Mutating a nanobody against a Phaeodactylibacter inorganic diphosphatase

This site on the inorganic diphosphatase from Phaeodactylibacter posed a mixed chemical problem. Its strands and neighbouring helices put leucines and an isoleucine among glutamates, a lysine and an arginine. A binder had to cover the greasy side chains while leaving the charged ones either a partner or access to water.

The target sequence was: MKNHWSFFFLALLIYSCQPEAAPADPDAYPARTPNGINVVVEIPAGTNIKIEYQKNSQRFEADQRDGKDRQIDFLPYPGNYGFIPSTQMDKAAGGDGDPLDVLLLCAALPTGTVVEARPIGSLQLIDEGELDTKVIAIPTDATLQTITPEDFTDFSIHYDGARHIIETWFLYYDGLGTNTFEGWLDESKTLALIAHYEQ

The starting nanobody (VHH) was: DVQLVESGGGLVQAGGSLRLSCAASGFTFSSHRMYWGRQAPGKGREWVSFIFSKVNKAAYASSVKGRFTISRDNAKNTLYLQMNNLKPEDTALYYCAKDNDSIYELDSDSWGQGTQVTVSS

Modelled complex:
């Protein structure tokens, strides 16, 4: 009599309390979760080596410039930088569309970490005539949170210093005049943009 | 003063088409993101589509993607929404809006009074 109920109850507890086996490929994670989005960390907060996920080799590798690891010649990344898996922006002429970029606002996480986050807005930049979107998100795990904006309005009023640091950092990190400011989207329009590019 | 005046609404049979226009004045139209929203009776406002100002890019709600096309004419200060293959669930008051992204203004957006679209089965 206990076996039918125990198996069903244990299966639910195991599924709820233990993580499923993570996909071997970080790019195989879905874009959305019940509580937000997945973020694949490429570049840990406070570091300056431009690590990127290489889909062909399925490895995180430093971008190369003149045979050397590309380094950001500016302040280090002000948060964990990565992408939303299973998204693809419109292709530039002749290129493959990249996934949406994310800056995850918490203490450093290792390269390759996949973490659930909640978008609070997005910074829109223009780079050589193309839209370059930086989604700004906080982890849903309260133990990781360093700031707790309720929405973009709260972010813009009570965390305006952080918003301004992030905006200025992205405008200048890759050289003067490289990026043009387009504007910010609030969390609702950011979610619509994510859904637009979801695979 | 920002003014947004929608037109082109009406009664249309399911499967039909309408083109909405939004005449804008009182701001530099070419420098602002614009969007269409809608509100069905007894429901909240929802975003339909938006268009960027400095790039030729647009985004759509999943409910209208592939059927609706947003466009803008910066020389005429006019925003458009081409609505094809209309369904009864598209019945709503459609309004255009200027996206207000200033961090120093607590009001979010400016919008027009809207134009009624009614889709009969």
């Amino acid at each position: 009599m206990k076996n039918h109920w125990s198996f069903f109850f244990l299966a639910l507890l195991i599924y709820s309390c233990q993580p499923e086996a993570a996909p071997a490929d970080p790019d195989a994670y879905p874009a959305r979760t019940p509580n937000g989005i997945n973020v694949v960390v490429e570049i840990p907060a406070g570091t300056n080596i431009k690590i990127e996920y290489q889909k062909n080799s399925q490895r995180f590798e430093a971008d190369q410039r003149d045979g050397k690891d590309r380094q950001i010649d500016f302040l280090p990344y002000p948060g964990n930088y990565g992408f939303i898996p299973s998204t693809q922006m419109d292709k530039a002429a002749g290129g493959d569309g990249d996934p949406l970029d994310v800056l995850l606002l918490c203490a450093a996480l290792p390269t390759g970490t996949v973490v659930e986050a909640r978008p609070i807005g997005s910074l829109q930049l223009i780079d050589e005539g193309e839209l370059d979107t930086k989604v700004i998100a906080i982890p849903t795990d309260a133990t990781l949170q360093t700031i707790t904006p309720e929405d973009f309005t709260d972010f813009s009023i009570h965390y305006d210093g952080a918003r301004h640091i992030i905006e200025t950092w992205f405008l200048y990190y890759d050289g003067l005049g490289t990026n043009t400011f387009e504007g910010w989207l609030d969390e609702s329009k950011t979610l619509a943009l994510i859904a637009h590019y979801e695979q | 003063d920002v003014q947004l005046v929608e037109s082109g609404g009406g009664l249309v049979q399911a499967g039909g088409s309408l083109r909405l226009s939004c005449a804008a004045s009182g701001f530099t139209f070419s420098s602002h993101r614009m969007y269409w929203g809608r509100q069905a009776p007894g429901k909240g406002r929802e975003w339909v589509s938006f268009i960027f100002s400095k790039v030729n890019k647009a985004a759509y709600a999943s409910s209208v993607k592939g059927r609706f096309t947003i466009s803008r004419d910066n020389a005429k200060n006019t925003l458009y929404l081409q609505m094809n293959n209309l369904k009864p669930e598209d019945t709503a008051l459609y309004y255009c809006a200027k996206d207000n992204d200033s961090i120093y203004e607590l009001d979010s957006d400016s919008w027009g009074q809207g134009t009624q679209v009614t889709v009969s089965s």

Every structure and every effect on binding here came from computation, with nothing measured at the bench. Residues are numbered sequentially along each chain, without an antibody numbering scheme. Each variant was made from, and compared with, the best design up to that point, which I call the baseline.

The first variant carried D99Y in CDR3, where the binder's Asp99 formed a salt bridge with Lys189 on a target helix. Predicted affinity was far lower, and the mutation was dropped. No reliable bound arrangement emerged, so there were no new contacts to inspect. Losing the charge pair was a plausible cause, although the bulk of the ring could also have mattered.

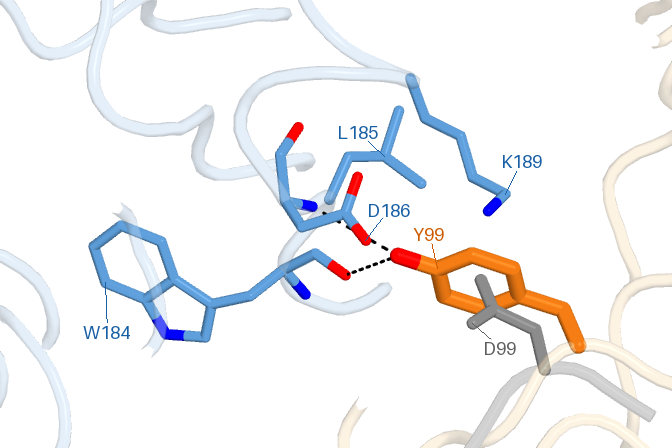
D99Y near target Trp184, Leu185, Asp186 and Lys189, with the old side chain gray, the new one orange and target residues blue. In every panel, a dashed line is a polar contact in that particular model; the text goes by what most predictions agree on, which may be fewer bonds.

S108F replaced a CDR3 serine that had no lasting contact with the target. It was predicted to weaken binding greatly, so the starting design remained the baseline. Again the nanobody could not be placed with confidence. The contacts did not explain this, though a large hydrophobic ring might have altered how the loop folded.

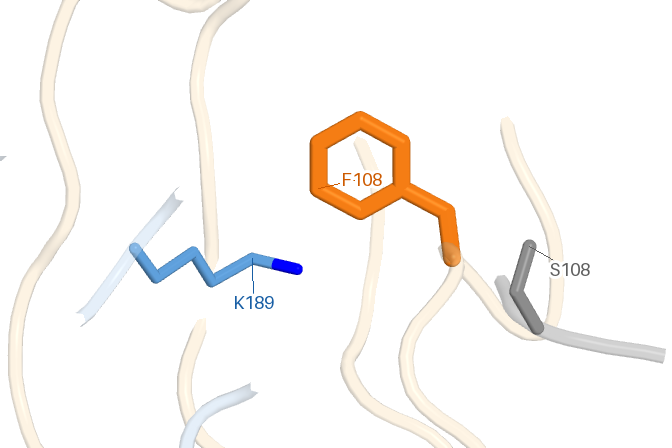
S108F laid onto the earlier design's pose, beside target Lys189.

D101N swapped an acid for its amide at another CDR3 position with no persistent target contact. Predicted affinity increased, and this variant became the baseline. Asn101 showed no steady contact in this model either, so any explanation was tentative. The position lay near the target's Glu182, and removing a negative charge may have eased repulsion while preserving the side chain's shape.

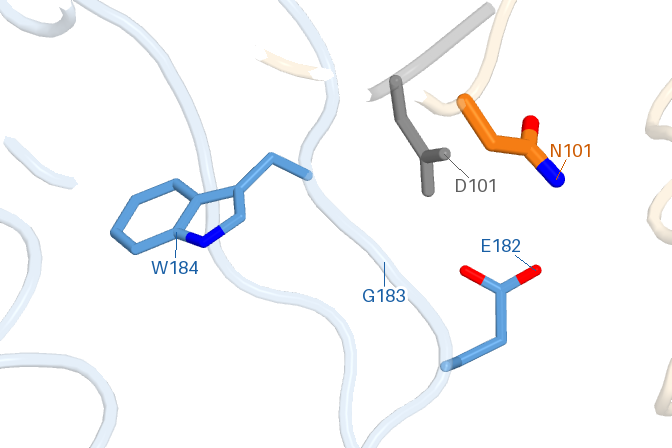
D101N with target Glu182, Gly183 and Trp184.

In CDR2, A59H changed an alanine that rested against the target's helical His196. Predicted affinity decreased sharply, and the alanine was kept. The variant gave no trustworthy pose. Alanine's side chain is only a methyl group, and there was probably too little room beside the helix for an imidazole ring.

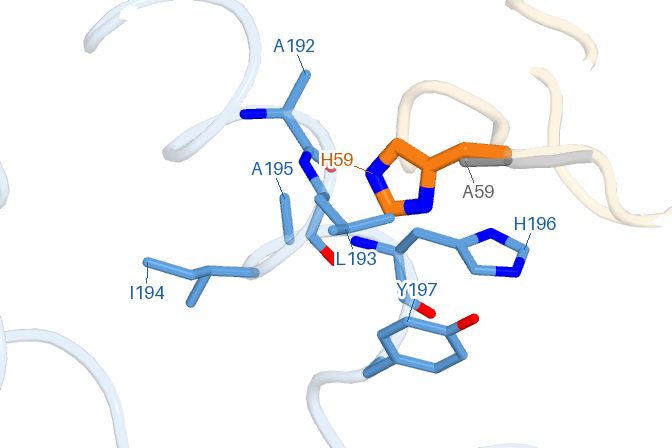
A59H laid onto the earlier design's pose, with target Ala192 through Tyr197.

K57V also fell in CDR2. The binder's Lys57 had paired with target Asp90 and Glu130 in the starting model, but in the current baseline it lay against Leu131. The mutation was predicted to strengthen binding greatly, and it joined D101N in the baseline.

Val57 kept the contact with Leu131, while the surrounding interface adjusted. The binder's framework Trp47 gained a hydrogen bond to target Ser188, and both Trp47 and binder Phe50 now pressed against target Lys189. Binder Tyr35, Lys54 and Val55 lost their packing against target Lys189, Glu182 and Ile126, respectively. A short, branched hydrocarbon likely suited the leucine better than a flexible, charged chain did, and may have let the nanobody settle better against the helix.

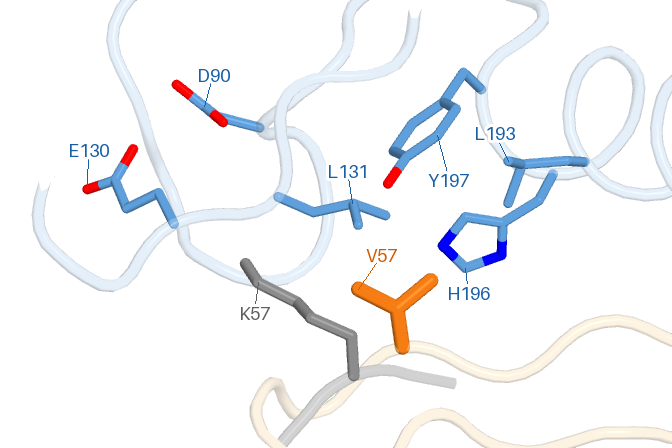
K57V among target Asp90, Glu130, Leu131, Leu193, His196 and Tyr197.

Next came R33K in CDR1. The binder's Arg33 engaged a target strand through a salt bridge to Glu182, a hydrogen bond to the Trp184 backbone and packing against Leu185. With lysine, predicted affinity was much lower, and the baseline stood. Lys33 made only a hydrogen bond to the backbone of Glu182. Binder Lys54 picked up a salt bridge to that glutamate, while binder Ile103 came away from Trp184. Positive charge alone was apparently insufficient, perhaps because arginine's broad guanidinium group can reach several partners at once.

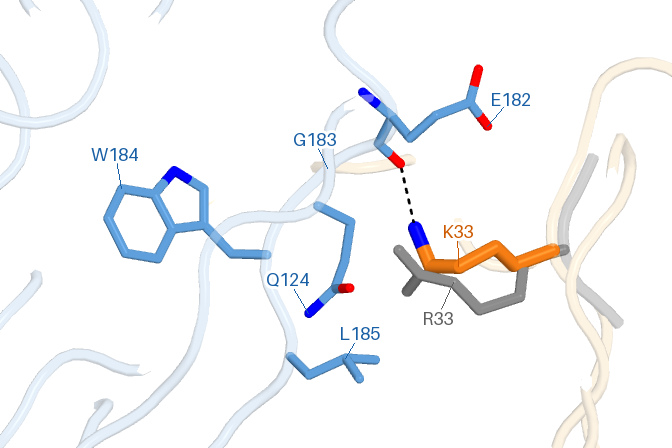
R33K with target Gln124 and Glu182 through Leu185.

R33E reversed the charge of the same arginine, the partner of target Glu182, Trp184 and Leu185. A large decrease in predicted affinity followed, and the variant was set aside. No dependable complex was modelled. Turning a salt bridge into two neighbouring carboxylates would be expected to replace attraction with repulsion.

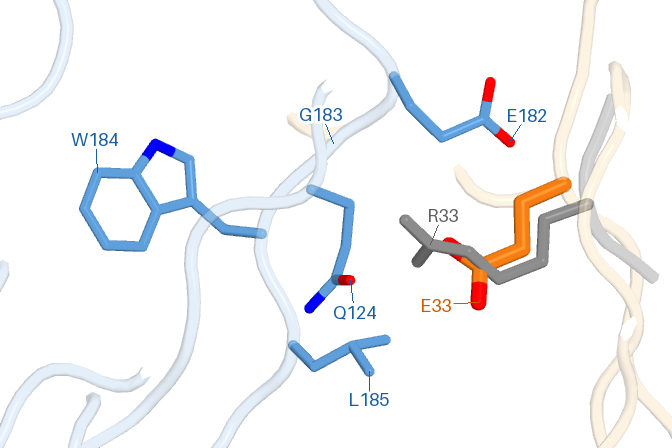
R33E beside target Glu182, Trp184 and Leu185.

R33T put a short polar residue in place of the arginine and its contacts along that strand. This was predicted to weaken binding substantially, so Arg33 stayed. Thr33 hydrogen bonded to target Glu182, as did the backbone of binder Ser53. However, CDR3 lost the links from Asn101 to the target's Glu182 backbone, from Ile103 to Trp184 and from Tyr104 to Asp160, all present in the current baseline. Threonine seemed too short to span the strand as arginine had, and it offered no charge.

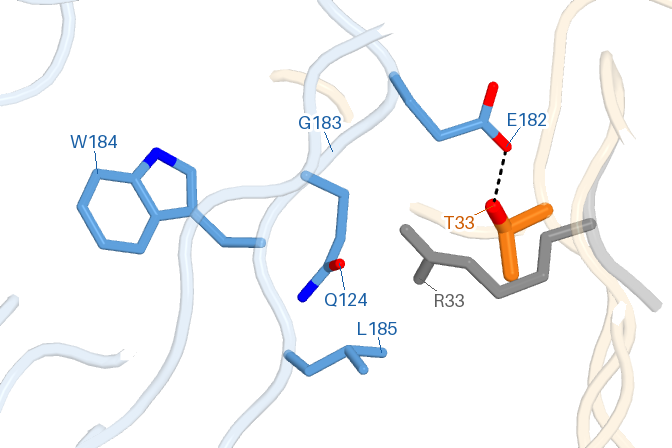
R33T with target Gln124, Glu182, Trp184 and Leu185.

Back in CDR2, V57Y exchanged the valine touching target Leu131 for a large aromatic residue. Predicted affinity decreased steeply, and valine was retained. Tyr57 actually reached more of the target, contacting Ala93, Gly94, Leu131 and Tyr197 and hydrogen bonding to the last. Elsewhere, binder Trp47 lost its hydrogen bond to Ser188, Asn101 lost its bond to the Glu182 backbone, and Ala59 moved from target Ala192 back to His196. The ring may have undone the seating that valine allowed, so that a richer set of local contacts came at the expense of the wider interface.

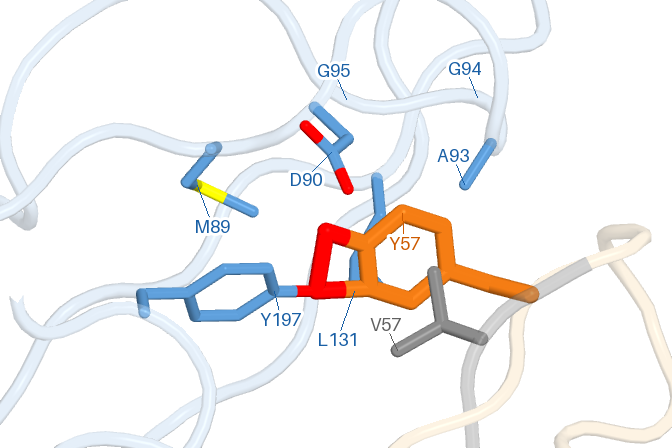
V57Y among target Asp90, Ala93, Gly94, Leu131 and Tyr197.

R33V substituted a small hydrophobic side chain for the arginine that bridged target Glu182 and the Trp184 backbone. Predicted affinity was far lower than for the baseline, which was unchanged. Val33 merely leaned on Glu182, and the binder lost contacts from Lys65 to the target's Ala195 backbone, from Asn101 to the Glu182 backbone and from Ile103 to Arg163. Valine's side chain cannot donate hydrogen bonds, which probably made it a poor partner for these polar groups.

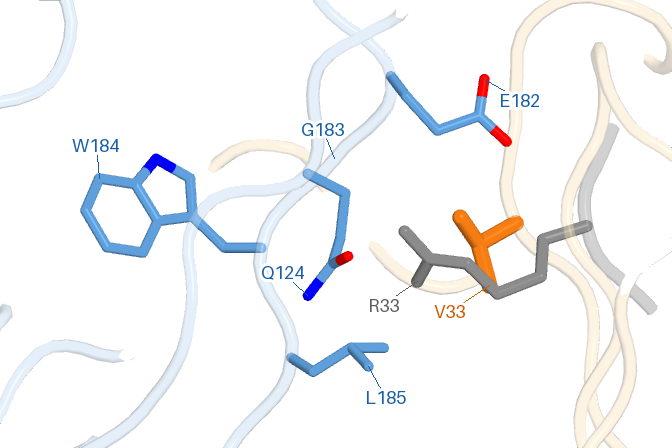
R33V next to target Glu182, Gly183, Trp184 and Leu185.

F50M altered the CDR2 phenylalanine that lay across target Leu185 and Lys189. The change was predicted to weaken binding by a wide margin and was not carried forward. Met50 held on to Leu185 alone, and binder Trp47 lost both its hydrogen bond to Ser188 and its packing on Lys189. The rigid, flat ring probably covered the hydrocarbon stem of the lysine and supported the tryptophan in a way that flexible methionine could not.

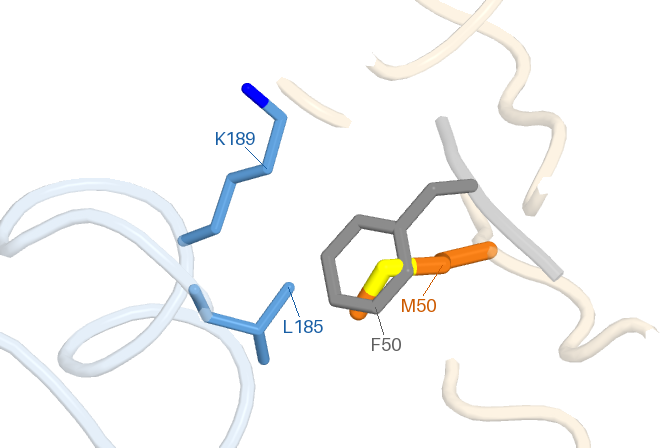
F50M with target Leu185 and Lys189.

R33Y placed an aromatic ring where the arginine met target Glu182, Trp184 and Leu185. The result was a much lower predicted affinity, and arginine was kept. Tyr33 lay along target Gly183, Trp184 and Leu185, hydrogen bonded to the Trp184 backbone and used its own backbone to bond to Glu182. The salt bridge was gone, however, and the nanobody shifted, losing the same Lys65, Asn101 and Ile103 contacts as with valine. Taken together, the substitutions suggested that this position needed arginine's combination of charge, reach and hydrogen bonding geometry.

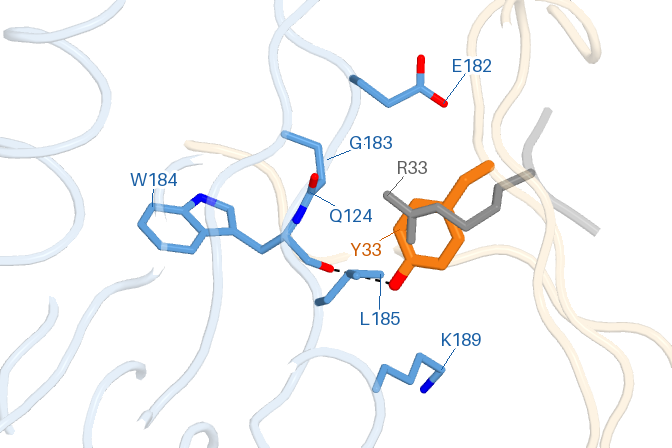
R33Y with target Glu182 through Leu185, and Lys189.

F52Y added a hydroxyl to the CDR2 phenylalanine that sat among target Gln124, Leu131, Glu182 and Leu193. Predicted affinity was lower, though less drastically than with the position 33 mutations, and Phe52 stayed. Tyr52 hydrogen bonded to Gln124 and still touched Leu131, but no longer Glu182 or Leu193. The salt bridge to Glu182 passed from binder Arg33 to Lys54, and Asn101 lost its bond to that residue's backbone. Accommodating the hydroxyl may have displaced the ring enough to disturb this network.

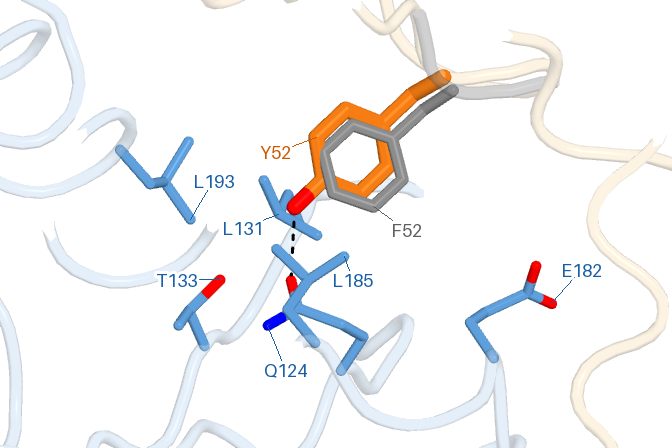
F52Y surrounded by target Gln124, Leu131, Glu182 and Leu193.

I103V trimmed a carbon from the CDR3 isoleucine that contacted target Arg163 and Trp184. Predicted affinity was essentially unchanged, so the baseline kept isoleucine. Val103 retained both partners, added packing against target Phe152 and Ser156, and made a backbone hydrogen bond to Ser156. Either branched hydrophobic residue seemed adequate here, and the extra contacts brought no clear benefit.

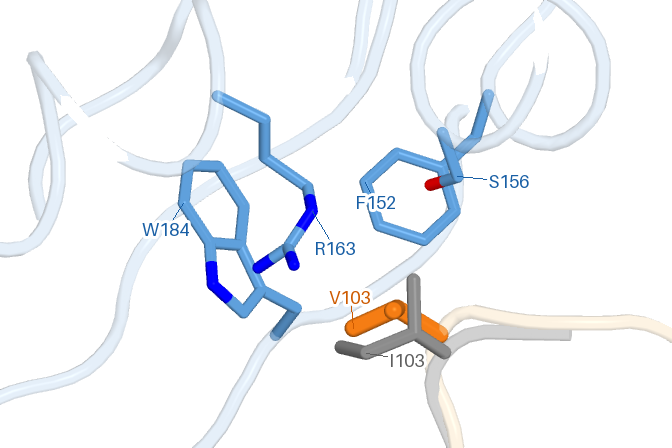
I103V with target Phe152, Ser156, Arg163 and Trp184.

A59R introduced a long, charged side chain at the CDR2 alanine, which now sat against target Ala192. It was predicted to weaken binding severely and was discarded. As with histidine, no convincing bound pose was found. Both results fitted a close approach to the helix that left space only for something small.

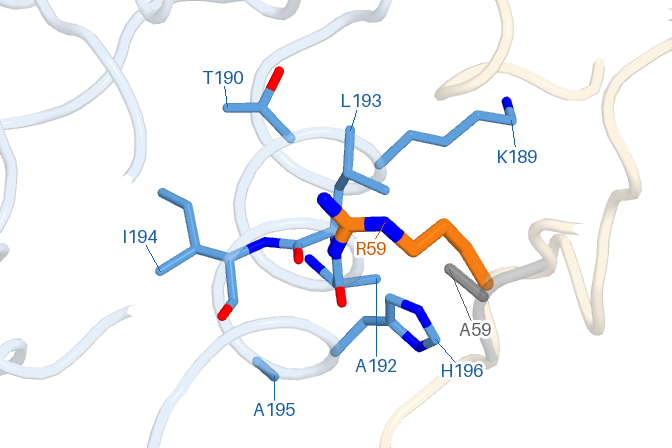
A59R laid onto the earlier design's pose, near target Lys189, Ala192 and His196.

E105D shortened a CDR3 glutamate that made no consistent contact with the target. Predicted affinity stayed about level, and Glu105 was retained. Asp105 found no steady partner either, as might be expected for a mutation that preserved the charge at a position away from the target.

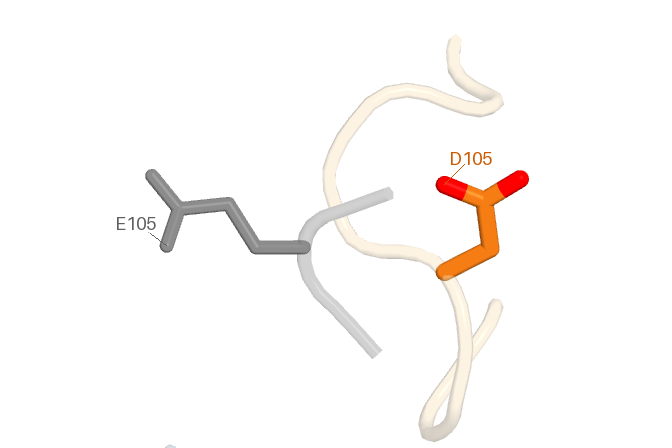
E105D with the old binder laid onto the new pose and no target residue close enough to draw.

The best design overall carried D101N and K57V. Its predicted affinity was far higher than that of the starting nanobody, and its interface was modelled with confidence.

Its sequence was: DVQLVESGGGLVQAGGSLRLSCAASGFTFSSHRMYWGRQAPGKGREWVSFIFSKVNVAAYASSVKGRFTISRDNAKNTLYLQMNNLKPEDTALYYCAKDNNSIYELDSDSWGQGTQVTVSS

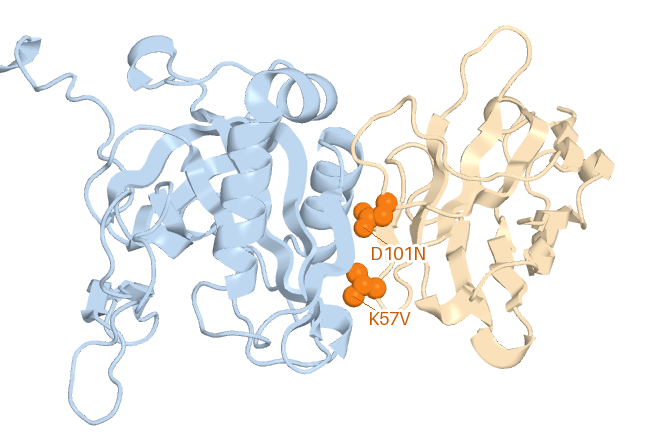
The whole final complex, with the target pale blue, the binder pale orange and the side chains changed by D101N and K57V as orange spheres.

For this target, the predictions favored arginine at binder position 33, pairing with target Glu182 and bonding to the Trp184 backbone. Nearby, they preferred neutral asparagine to aspartate at position 101, which in the final model hydrogen bonded to the backbones of those same target residues. The hydrophobic side of the interface favored phenylalanine at 50, over target Leu185 and Lys189, phenylalanine at 52, against Leu131 and Leu193, and a compact valine at 57, beside Leu131. Along the target helix, a small alanine was preferred at 59, and binder Trp47 made close contacts, although it was never mutated. Position 103 accepted isoleucine or valine, and 105 accepted either acid.

The predictions argued against replacing binder Arg33, even with lysine, against large side chains at 57 or 59, and against methionine at 50 or tyrosine at 52. The aromatic residues tried at 99 and 108 were also strongly disfavored. Overall, they favored side chains that fitted their own patch while leaving the bonds to the target's strand and the packing along its helix intact.